Designing a minibinder for a peptidase A1 domain

The target is a peptidase A1 domain-containing protein from Pecora.

Target sequence: MFGGVDHRYYKGELNWIPLIQAGNWIVNVDRISMRRKIIACSGGCEALVDTGTALIKGPRRLVNNIQKLIGTTPQDSKHYVSCSAVKTLPSIIFTINGINYPVPARAYILKDSRGNCYTTFKENTVRTSRETWILGDVFLRLYFSVFDRGNDRIGLARAV

Starting binder: QDYIAFSIPRRFAPIFKKLLKELIEERRKSGKGESSIYIVFKLFSEDDDGKSFKRIFAEIELR

All structures and binding outcomes described here are computed, not measured.

Mutant 1. Predicted affinity after Q1→D + P9→M + F12→Y stands below that of the starting binder, the first working design. Q1 only grazes target R149, but P9 on the first strand and F12 on the helix lie against target Y143, F144 and their neighbors. The mutant cannot be placed reliably. Disturbing this patch is a plausible cause, though no single mutation can be blamed.

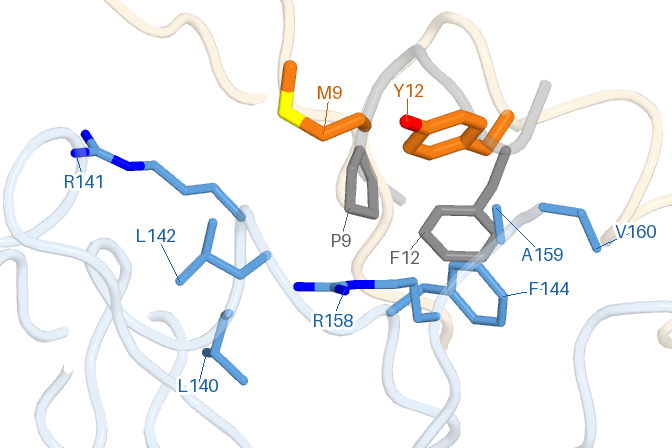
P9→M and F12→Y, with old side chains in gray, new ones in orange, and target residues including R141, L142 and F144 in blue. These views use one predicted model apiece and draw its polar contacts as dashes; the text follows the consensus of the predictions, so the two can differ.

Mutant 2. The L19→E variant is dropped, as it is predicted to bind worse. L19, on the helix, rests against target F144. No dependable pose emerges for the glutamate, whose charge is probably costly to bury beside an aromatic ring.

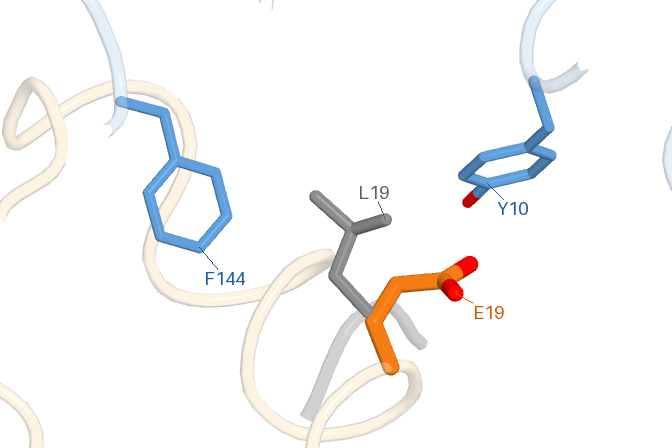
L19→E, overlaid on the earlier pose, near target Y10 and F144.

Mutant 3. When D2→E + L23→M + R27→K is introduced, the modelled complex is weaker. In the working design, D2 hydrogen-bonds to the backbone of target G150, helix residue L23 touches target W16 and V146, and R27 forms a salt bridge with target D148. Each mutation is conservative, yet together they leave the pose uncertain, suggesting that exact length and shape matter somewhere here.

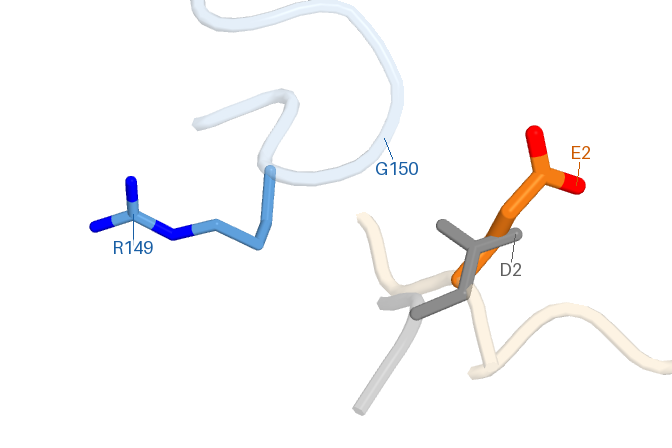
D2→E beside target R149 and G150.

Mutant 4. Given D2→S, the variant is expected to fall short of the working design in binding. Serine removes a negative charge near target D148, which ought to help, but the model finds no convincing pose. The aspartate's hydrogen bond to the target G150 backbone may be worth more than the repulsion costs.

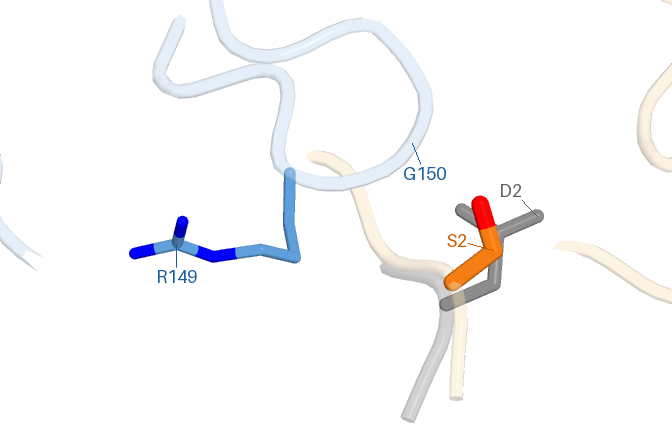
D2→S beside target R149 and G150.

Mutant 5. Judged against the working design, the I15→Y variant's predicted hold on the target is far firmer. I15, on the helix, only brushes target Y10. Tyrosine reaches target V5, H7 and Y10 and hydrogen-bonds to H7. A large ring with a polar tip apparently puts an underused position to work, even though binder F12 loses target Y143 and binder E26 comes near the like-charged target D148. This becomes the working design.

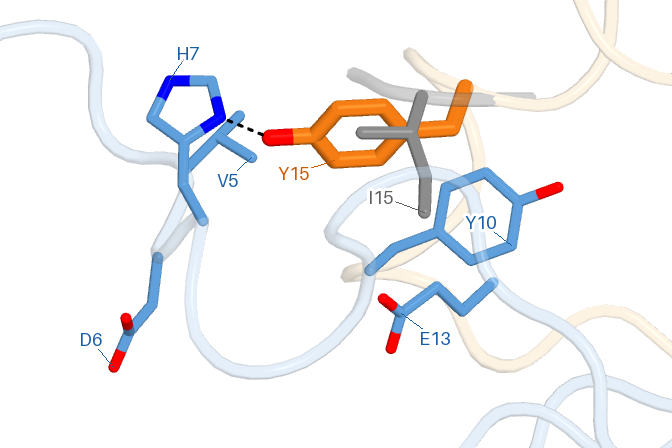
I15→Y with target V5, H7 and Y10.

Mutant 6. By the model's reckoning, the S7→A variant is a weaker binder than the working design. Both residues pair the binder's first strand with target S145 through backbone hydrogen bonding, so the contacts do not explain the loss. Serine's hydroxyl may contribute in a subtler way.

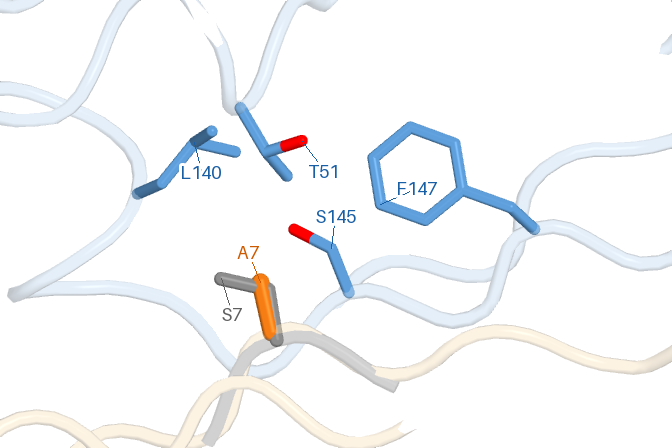
S7→A among target T51, L140, S145 and F147.

Mutant 7. Computed affinity after R11→E stands far below that of the working design. R11, early in the helix, hydrogen-bonds to the backbone of target L142, and the mutant has no trustworthy pose. Arginine can donate a hydrogen bond to a backbone carbonyl and glutamate's side chain cannot, which may explain the result, along with the reversed charge.

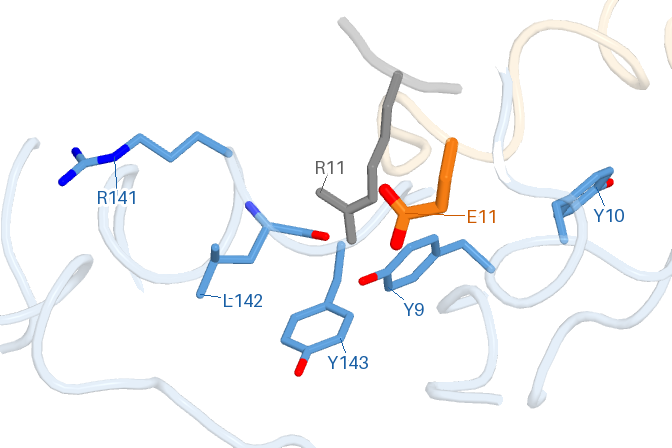
R11→E, overlaid on the earlier pose, near target R141, L142 and Y143.

Mutant 8. The S7→W + P9→D + D49→Q variant is predicted to bind far worse and is discarded. S7 pairs with target S145, P9 nestles against target R141 through F144, and loop residue D49 makes a backbone hydrogen bond with target R141. The mutant's placement is unresolved. Tryptophan may crowd the strand pairing, or aspartate may suit proline's site poorly, but their effects cannot be separated.

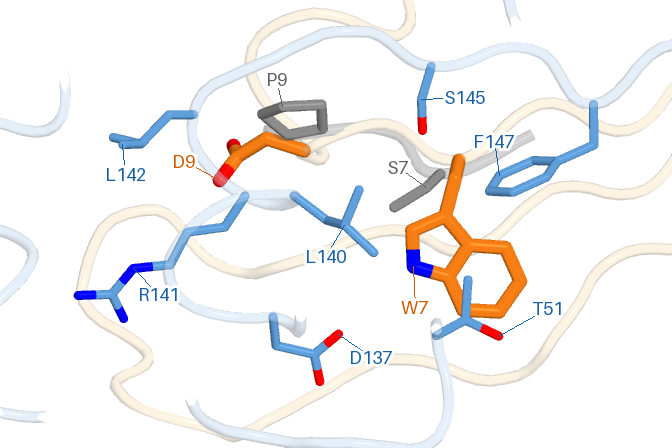
S7→W and P9→D near target R141, L142, S145 and F147.

Mutant 9. When A5→I is introduced, the predicted complex is tighter. Like alanine, isoleucine pairs with the backbone of target F147 and leans against that residue. It probably covers more of the ring, and its β-branched side chain favors a strand. Binder D49 loses its hydrogen bond to target R141, but the mutant still becomes the working design.

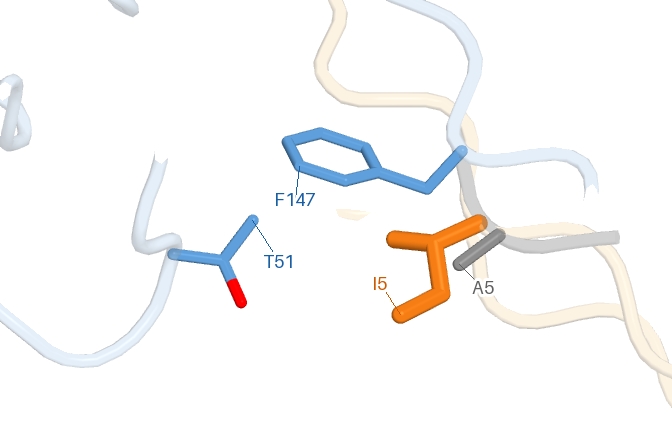
A5→I beside target T51 and F147.

Mutant 10. Given P9→V, the variant is expected to fall far short of the working design in binding. Valine is nonpolar and close to proline in size, yet the fit against target R141 through F144 gives way to an uncertain pose. Proline's rigid ring may shape the passage from strand to helix, an inference that also fits the methionine and aspartate mutants.

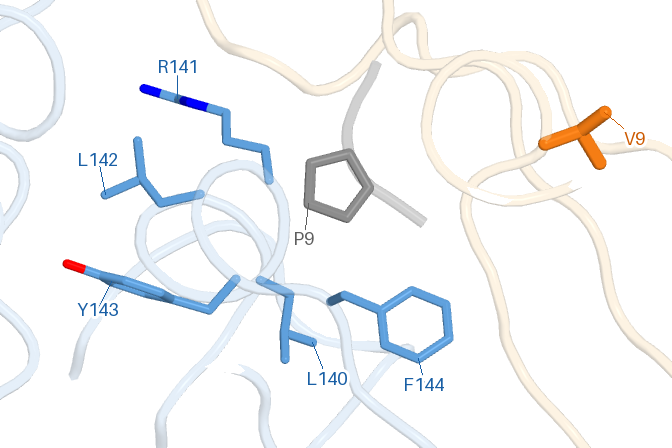
P9→V, overlaid on the earlier pose, near target R141, L142, Y143 and F144.

Mutant 11. Against the working design, the R27→Y variant's modelled hold is much looser. Tyrosine touches and hydrogen-bonds to both target D148 and G150, but the salt bridge to D148 is gone. Binder D2 also exchanges its hydrogen bond to G150 for simple contact. The new interactions seem a poor trade for arginine's charge pairing, though the lysine of mutant 3 hints that charge alone may not suffice.

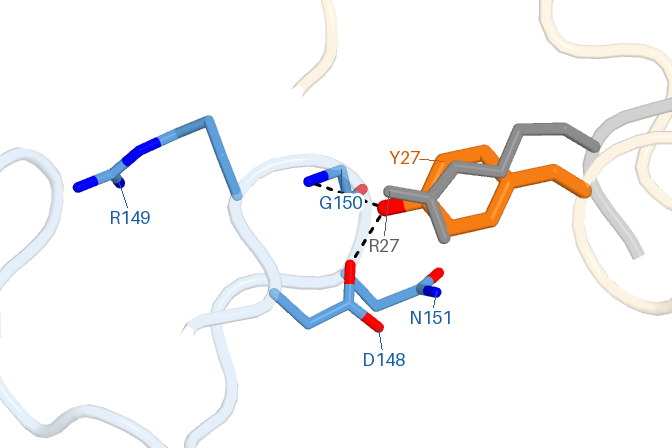
R27→Y beside target D148, R149, G150 and N151.

Mutant 12. By the model's reckoning, the F6→L variant is a much weaker binder than the working design. Leucine still meets target F144 and V146 from the first strand, and binder L23 gains contact with V146. No partner is lost, so the likely difference is quality of fit: a broad, flat ring may fill this space better.

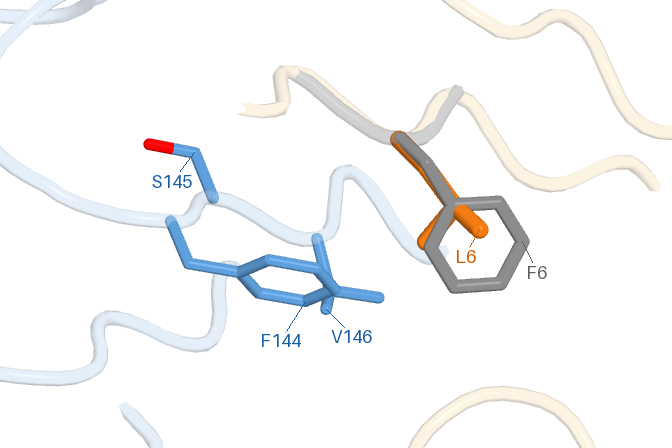
F6→L with target F144, S145 and V146.

Mutant 13. Predicted affinity after F16→S stands far below that of the working design. F16 presses on target F144 from the helix, whereas serine scarcely reaches it. The small polar side chain presumably leaves a hole in the hydrophobic cluster around that ring.

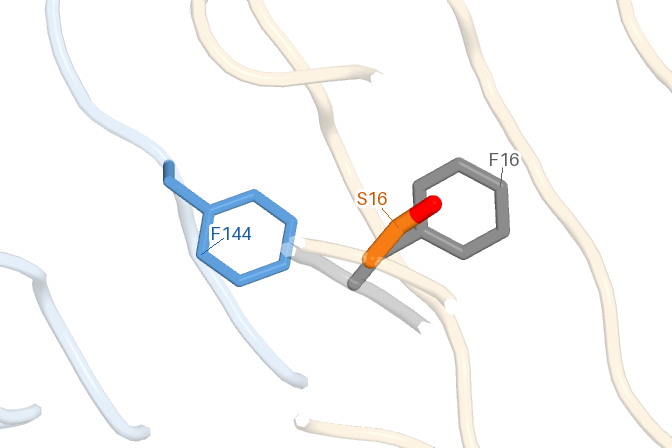
F16→S beside target F144.

Mutant 14. The I8→Y + L19→V + R55→F variant is kept as the working design, being predicted to bind better. Y8 retains contact with target F144, and V19 with target L14 and F144. On the third strand, F55 gives up arginine's hydrogen bond to the target T51 backbone and finds no lasting partner. Elsewhere, binder Y15 now hydrogen-bonds to the backbones of target G12 and L14, binder F12 regains target Y143, and binder P9 draws away from target L142 through F144. This resettling may underlie the gain, which cannot be assigned to one mutation.

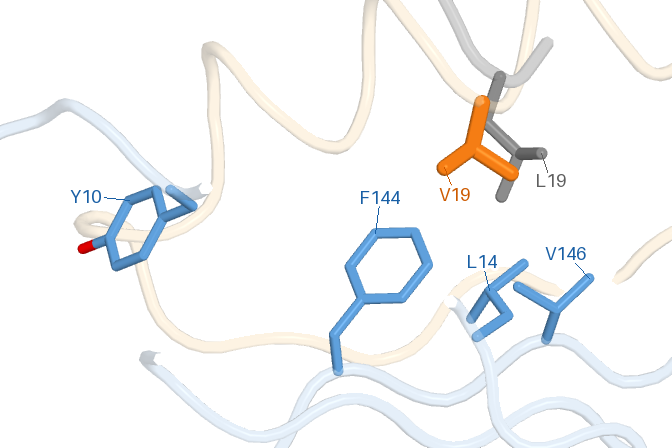
L19→V with target Y10, L14, F144 and V146.

Mutant 15. When V19→I + K42→L + F44→L is introduced, the computed complex is far weaker. I19 and L44 keep their predecessors' partners, the latter against target D137, L140 and R141. On the second strand, L42 still touches target T51 but lacks lysine's hydrogen bond to that backbone and its salt bridge to target D137. These polar losses are the likeliest cause, although untested alone. Binder Y15 also loses packing with target L14, and binder K51 with target L110.

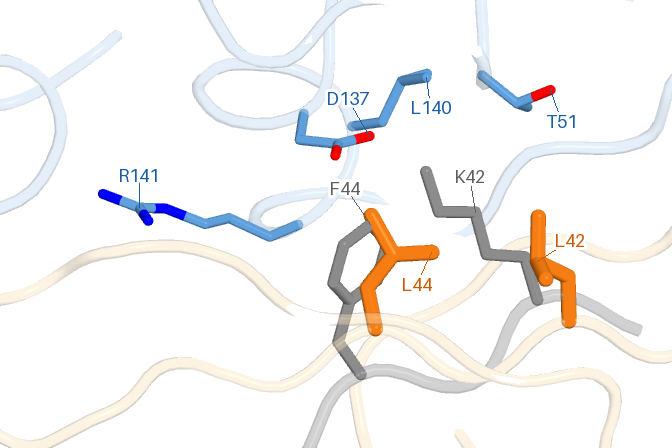
K42→L and F44→L with target T51, D137, L140 and R141.

Mutant 16. Given I4→L, the variant is expected to bind far less well than the working design. I4 only skims target V146 and F147, while leucine lies against target D148. Meanwhile binder F16, K42 and F44 lose packing with target F144, T51 and L140, respectively. Losing β-branching in the first strand may shift how the whole binder sits.

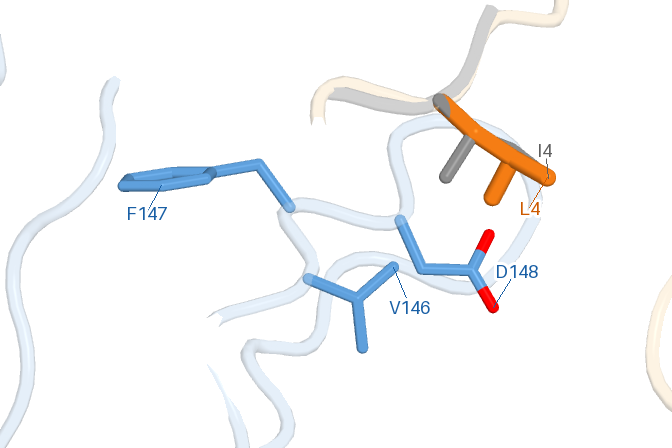
I4→L beside target V146, F147 and D148.

The best design is mutant 14, which carries A5→I + I8→Y + I15→Y + L19→V + R55→F. It is predicted to bind far better than the starting binder, with a confidently modelled interface.

Final binder: QDYIIFSYPRRFAPYFKKVLKELIEERRKSGKGESSIYIVFKLFSEDDDGKSFKFIFAEIELR

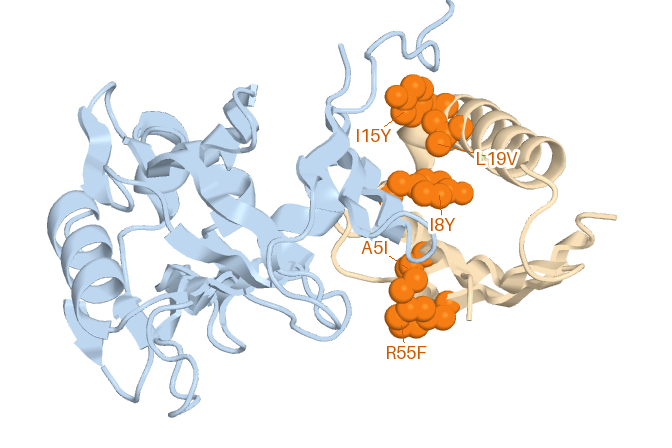
The final complex, with the target in pale blue, the binder in pale orange, and side chains that differ from the start as orange spheres.

The predictions favor a binder strand that pairs with target S145, F147 and R149, with isoleucine at binder positions 4 and 5, serine at 7 and proline at 9. Around target F144 they favor a hydrophobic, largely aromatic cluster of binder F6, Y8, F12, F16 and V19. Tyrosine at binder position 15 brings the largest predicted gain, and in the final model it touches target F144 and A157 while hydrogen-bonding to the G12 and L14 backbones.

Around that core, the favored design has binder R27 paired with target D148, K42 with target D137, and R11 and D2 bonded to the backbones of target L142 and G150. Its remaining contacts, including binder E26 with target R153 and binder F44 with target L140, were not tested individually. The predictions argue against burying charge near target F144, shrinking binder F6 or F16, replacing P9, and trading away the salt bridges. Even a swap as mild as isoleucine to leucine can be costly when it falls in the pairing strand.